Designing a minibinder against RecX

A loop tyrosine sits among leucines and charged side chains at this site on the target, regulatory protein RecX from Desulfuromonas sp. All structures and outcomes here are computed, and no experiment supports the judgments about binding.

Target sequence: MRNSRSTESDPRAAALRLLTGRDRSEAEVQKKLLQFGFSAEQAEDARNYCREYGYLDDQRYALDRARMLIRSGCGVGAKVLLDLRRRGIEESMAQAALAQAGEEFDTLALLQEQLERRFPGFDYRRANDKLKRRVVSYFQRRGYLLDQIFSVLHGNGESS

Starting binder, 89 residues: SPMEQILTVLEEAEKKGEKGAADERLKENPDINRELLREARGPGRKELREIAEKFLESKDFDEKIELAKEYKKTHKRIEKEEEKEEKKN

Modelled complex:
Amino acid sequence: MRNSRSTESDPRAAALRLLTGRDRSEAEVQKKLLQFGFSAEQAEDARNYCREYGYLDDQRYALDRARMLIRSGCGVGAKVLLDLRRRGIEESMAQAALAQAGEEFDTLALLQEQLERRFPGFDYRRANDKLKRRVVSYFQRRGYLLDQIFSVLHGNGESS
Amino acid sequence: SPMEQILTVLEEAEKKGEKGAADERLKENPDINRELLREARGPGRKELREIAEKFLESKDFDEKIELAKEYKKTHKRIEKEEEKEEKKN
């Protein structure tokens, strides 16, 4: 049942208020409008309106969010895909956004930088197995592949 | 600026007596509309967000023009205030 209170009677105005504060995915706006008591048809109308004017753009949202997650060190690869999926981004769009955003960064350089910052003094050849596993797990949780992790870890411990 | 571009579109439509077509012309470049919202965000910019919201919600052409002008004026004032704060630091 739609809530008919006067301050929330216009689904387009409600959507615009949500978007004035920050970018949101279409799925988030849909969910919020339903929570406000609008019907699915009203929520769809509001989203169509916002999309037409450019206030909603899942493709741009996905790309911008992927860039932010990678740049901030929160995640790469599969970690980014999982985040976008939680935001309601369609799978093929999420994959395209990750591919495009990922091309903008040197993944191994990011890994190396984080290794030096988070585990200063780490020496792969001297580290015990417990420390090695902790470091590997840290980067796996952020979406790095084992190939990438060991490529950097083995290079970190070499001496000339 | 995004609001300057929007205002140009609206004023050209008014001059030509084509107020009904202004809405379609605003849709022609959705990037401008998105950048307007992005410009209004951030600390100290609540007044800009309130004007932008009224502008976006208005269905009255003359009201939209006045709101666009109000936005431009307020934006320049806020930028000047932000520049003074930056110089103090």
């Amino acid at each position: 049942m739609r809530n008919s209170r006067s301050t929330e009677s216009d689904p387009r105005a409600a959507a615009l208020r949500l978007l004035t504060g920050r970018d949101r995915s279409e799925a988030e706006v849909q969910k919020k409008l339903l929570q406000f008591g609008f019907s699915a048809e009203q929520a769809e109308d509001a989203r169509n309106y916002c999309r037409e004017y450019g206030y909603l753009d899942d493709q741009r949202y996905a790309l911008d969010r992927a860039r932010m997650l990678i740049r901030s060190g929160c995640g790469v690869g599969a970690k980014v895909l999982l985040d976008l999926r939680r935001r309601g981004i369609e799978e093929s769009m999420a994959q395209a956004a990750l591919a495009q955003a990922g091309e903008e960064f040197d993944t191994l350089a990011l890994l190396q930088e984080q290794l030096e910052r988070r585990f200063p003094g780490f020496d792969y050849r001297r580290a015990n197995d417990k420390l090695k596993r902790r470091v590997v797990s840290y980067f796996q949780r952020r979406g790095y592949l084992l190939d990438q992790i060991f490529s950097v870890l083995h290079g970190n411990g070499e001496s000339s | 600026s995004p609001m300057e571009q929007i205002l140009t579109v609206l004023e050209e439509a008014e001059k030509k007596g084509e107020k009904g077509a202004a809405d379609e012309r605003l849709k022609e470049n959705p990037d401008i509309n998105r950048e307007l919202l992005r410009e209004a965000r951030g600390p100290g910019r609540k007044e800009l967000r309130e004007i932008a919201e009224k502008f976006l919600e208005s269905k009255d052409f003359d009201e939209k023009i006045e709101l666009a002008k109000e936005y431009k004026k307020t934006h320049k004032r806020i930028e000047k205030e932000e520049e003074k704060e930056e110089k103090k630091n």

Residues belong to the binder unless marked as the target's.

1. Problem: What do L56F/E79R, in helices 4 and 5, do to the starting design? Solution: They are predicted to be tolerated, and the start remains the running best. Phe56 lies against target Leu16 and Tyr55 as leucine does, suggesting that either hydrophobic shape fits. Position 79 has no lasting contact.

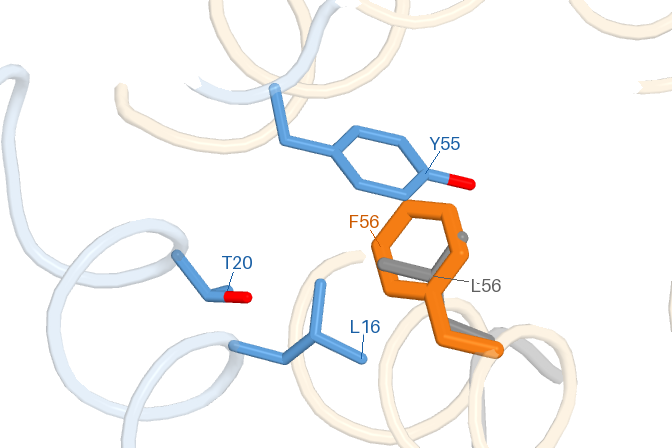
L56F beside target Leu16 and Tyr55, with the old side chain gray, the new one orange and target residues blue. These views use one predicted model apiece and draw its polar contacts as dashes; the description keeps to bonds found in a majority of the models.

2. Problem: How does R41K/E85K, in a loop and helix 5, fare? Solution: It is predicted to bind far worse, with no reliable placement. Arg41 hydrogen-bonds to the backbone of target Leu19 and Thr20 and forms a salt bridge with target Asp23. Lysine probably cannot reproduce that network, though the noncontacting Glu85 changes too.

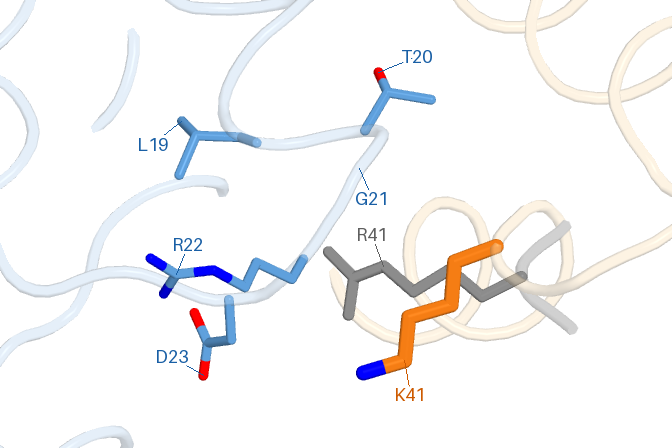
R41K with target Leu19 through Asp23.

3. Problem: What follows from D23M/L37Y, in helices 2 and 3? Solution: Predicted binding is about the same, and neither substitution is kept. The binder sits differently: Met23 lacks aspartate's hydrogen bond to target Tyr53, and position 37 trades target Leu19 and Tyr55 for target Arg60.

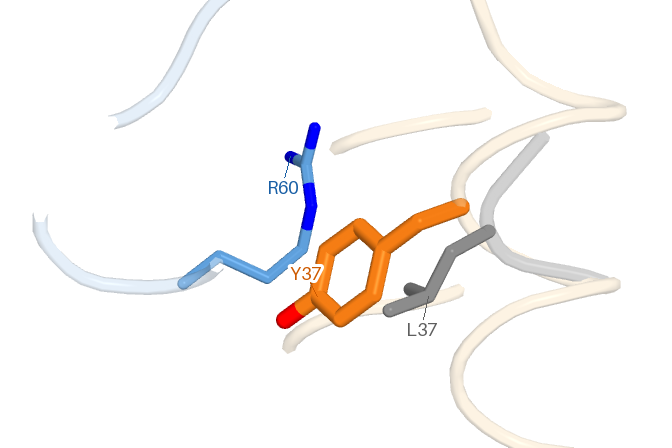
L37Y near target Arg60, with the old binder overlaid on the new pose.

4. Problem: What about D23N/L37K at the same positions? Solution: The pair is predicted to be severely damaging, leaving no dependable pose. A likely cause is placing a charge where Leu37 meets hydrophobic target Leu19 and Tyr55, although Asn23 may contribute.

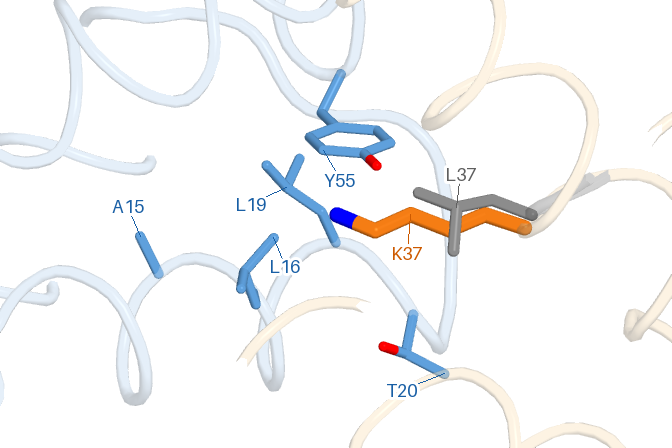
L37K overlaid on the earlier pose, near target Leu19 and Tyr55.

5. Problem: How does helix 4 take R49A/L56F? Solution: The candidate is predicted to bind about as well, so the running best stands. Ala49 only grazes target Thr20, where arginine rests, suggesting that this contact is dispensable. Phe56 lies against target Tyr55 and makes a backbone hydrogen bond to target Tyr49.

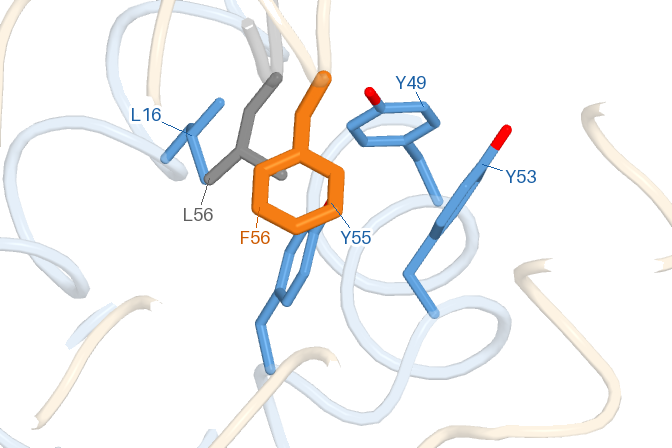
L56F among target Leu16, Tyr49 and Tyr55.

6. Problem: What happens when R34Q/R49M replaces arginines in helices 3 and 4? Solution: The candidate is predicted to bind much more weakly and cannot be placed reliably. It gives up Arg34, which bonds to the backbone of target Gly54 and pairs with target Asp57, but either substitution could be responsible.

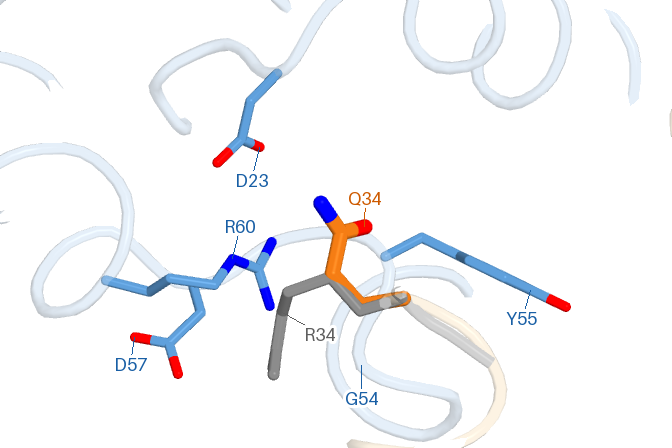
R34Q near target Gly54, Asp57 and Arg60.

7. Problem: How does V9I/E53Q, in helices 1 and 4, compare? Solution: Predicted to bind better, it becomes the running best. Gln53 stays against target Arg17 without glutamate's salt bridge, and position 9 has no stable contact either way. The contacts do not explain the gain.

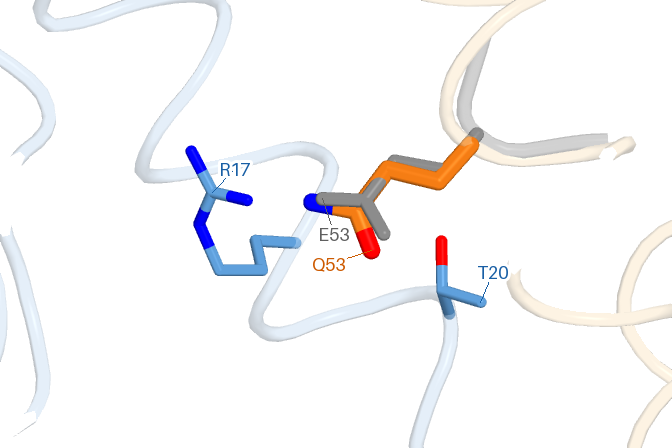
E53Q beside target Arg17 and Thr20.

8. Problem: What does R34T/E57L, in helices 3 and 4, do? Solution: It is predicted to be advantageous, and both substitutions carry forward. Thr34 keeps the bond to target Gly54 and hydrogen-bonds to target Arg60, previously a like-charged neighbour. Leu57 covers target Ala13, Leu16 and Arg17 and removes a negative charge near target Glu8. Reduced repulsion and broader packing plausibly outweigh the lost salt bridges to target Asp57 and Arg17.

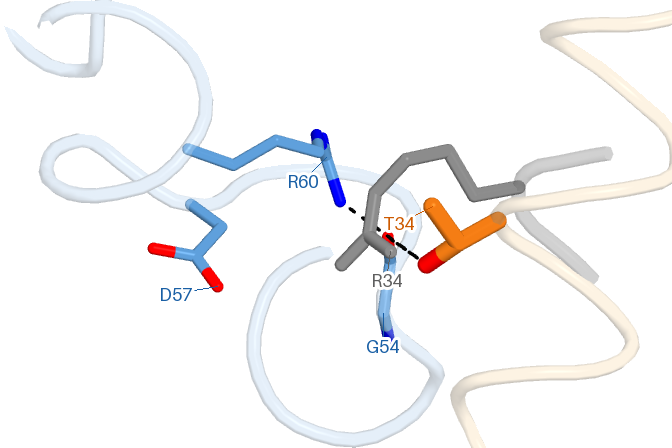
R34T with target Gly54, Asp57 and Arg60.

9. Problem: What is the effect of R49F/L57R in helix 4? Solution: This candidate is predicted to bind far worse, and its pose is uncertain. Arg57 would put positive charge beside target Arg17 in place of leucine's nonpolar contact; bulky Phe49 may also interfere.

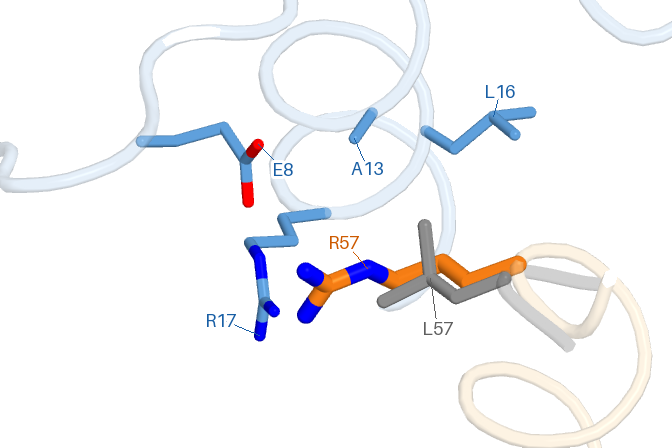
L57R overlaid on the earlier pose, near target Ala13, Leu16 and Arg17.

10. Problem: How does R41K/L56T fare? Solution: It is predicted to bind much more weakly. Lys41 still touches target Arg22 but loses target Asp23 and the bond to the backbone of target Leu19. Thr56 retains leucine's packing partners and adds hydrogen bonds, so lysine is the likelier cause.

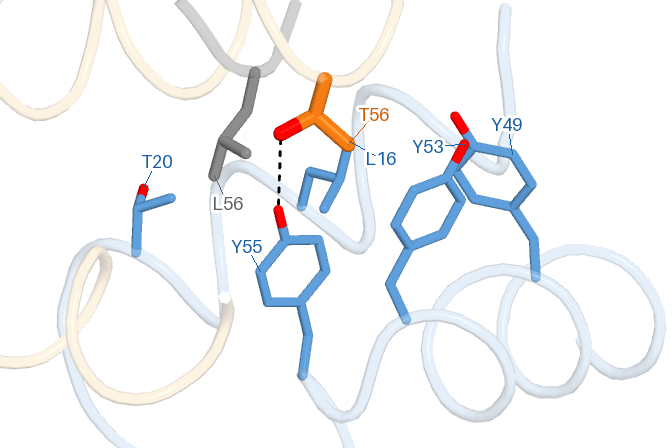
L56T among target Leu16, Tyr49 and Tyr55.

11. Problem: What comes of introducing two glutamates with R41E/Q53E? Solution: The pair is predicted to be highly damaging, and no trustworthy pose emerges. Glu53 merely restores the starting residue, which points to Glu41: it lacks arginine's hydrogen-bond donors and would face negatively charged target Asp23.

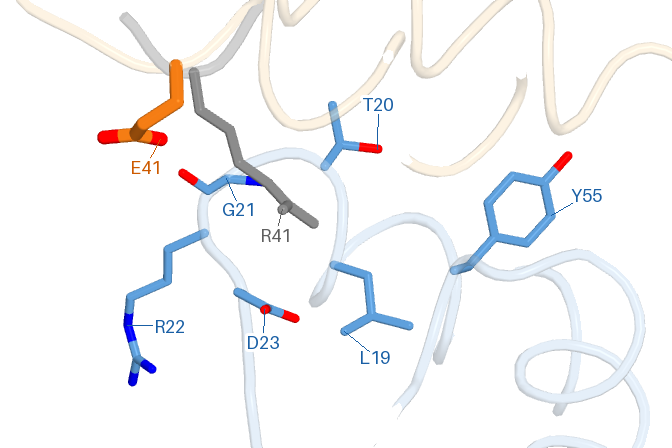
R41E overlaid on the earlier pose, beside target Leu19 through Asp23.

12. Problem: How does helix 3 take T34Q/L37Y? Solution: The candidate is predicted to bind far worse. Gln34 loses the bond to target Gly54, and binder Asp23 lets go of target Tyr53. Yet Tyr37 adds hydrogen bonds to target Leu16 and Thr20, so the contacts explain the drop poorly.

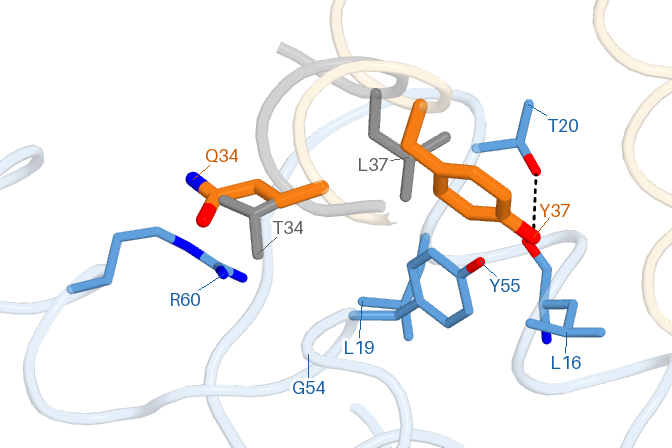
T34Q/L37Y with target Leu16, Thr20, Gly54 and Arg60.

13. Problem: What about P30T/R38K, also in helix 3? Solution: Both are predicted to be tolerated together, and the running best is unchanged. Thr30 keeps proline's contact with target Tyr53 and reaches target Gly54, while Lys38 preserves the salt bridge to target Asp64.

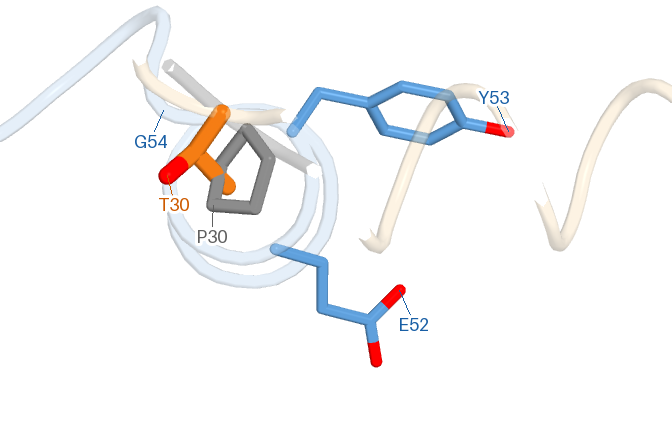
P30T near target Glu52, Tyr53 and Gly54.

14. Problem: What does K27I/R49D, in helices 2 and 4, do? Solution: It is predicted to be severely damaging, with no convincing placement. Isoleucine cannot replace Lys27's salt bridge to target Glu52, and Asp49 reverses the charge beside target Thr20. Either could account for the loss.

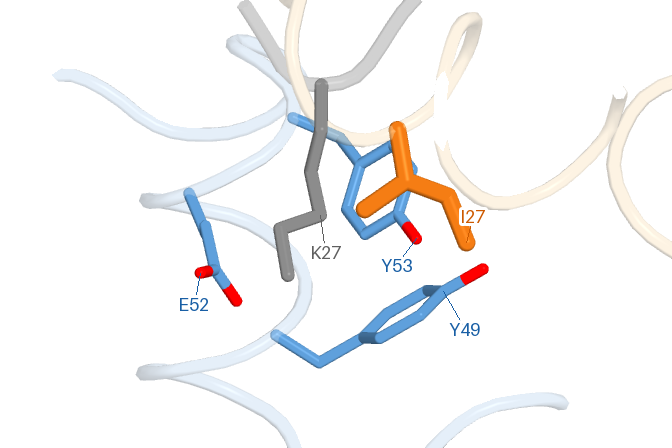
K27I overlaid on the earlier pose, near target Glu52 and Tyr53.

15. Problem: How does R38N/Q53E compare? Solution: Predicted binding hardly changes, and neither substitution is kept. Asn38 loses the salt bridge to target Asp64 while Glu53 regains one to target Arg17. These effects may cancel, or both may be small.

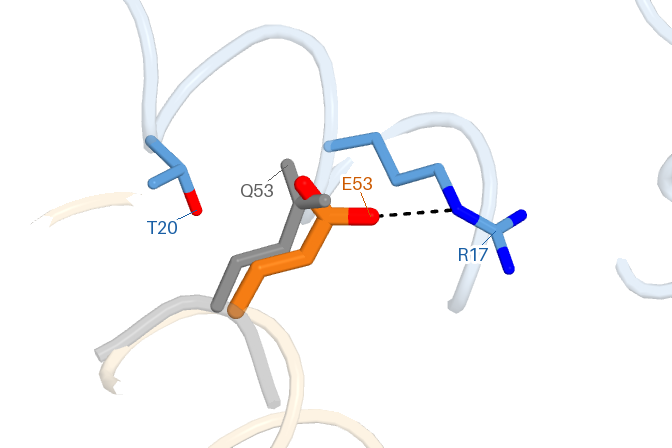
Q53E beside target Arg17 and Thr20.

16. Problem: What follows from T34Y/L56M? Solution: The candidate is predicted to bind more tightly and becomes the running best. Tyr34 gives up threonine's hydrogen bonds, stays against target Arg60 and bonds to target Asp23. Met56 keeps target Leu16 and Tyr55 and adds a backbone hydrogen bond to target Tyr49. Leu26 and Leu37 also gain packing, suggesting a closer overall fit that cannot be credited to either substitution alone.

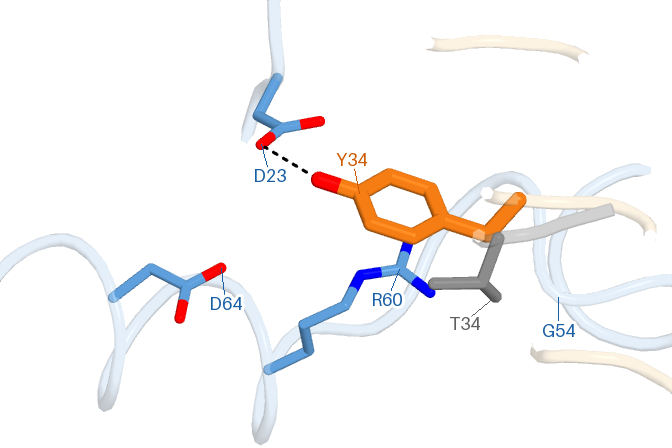
T34Y with target Asp23, Gly54 and Arg60.

The overall best carries V9I/R34Y/E53Q/L56M/E57L and is predicted to bind far better than the start.

Final sequence: SPMEQILTILEEAEKKGEKGAADERLKENPDINYELLREARGPGRKELREIAQKFMLSKDFDEKIELAKEYKKTHKRIEKEEEKEEKKN

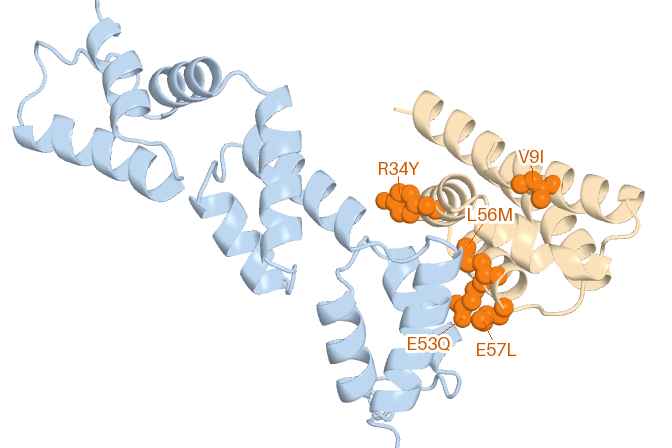
The final complex, with the target pale blue, the binder pale orange and side chains that differ from the start as orange spheres.

The predictions favor a hydrophobic centre: Leu37, Met56 and Leu57 together cover target Ala13, Leu16, Leu19 and Tyr55, with leucine or phenylalanine also accepted at 56. Around it they favor Arg41 against target Leu19 through Asp23, Lys27 paired with target Glu52, Asn33 bonded to the backbone of target Tyr53, and tyrosine or threonine at 34 beside target Arg60. Positions 30, 38 and 53 appear more forgiving.

Because substitutions come in pairs, what to avoid is inferred. The clearest warning is against replacing Arg41, even with lysine. The predictions also disfavor candidates with positive charge at 37 or 57, glutamine at 34, isoleucine at 27, or methionine, phenylalanine or aspartate at 49, where alanine is tolerated.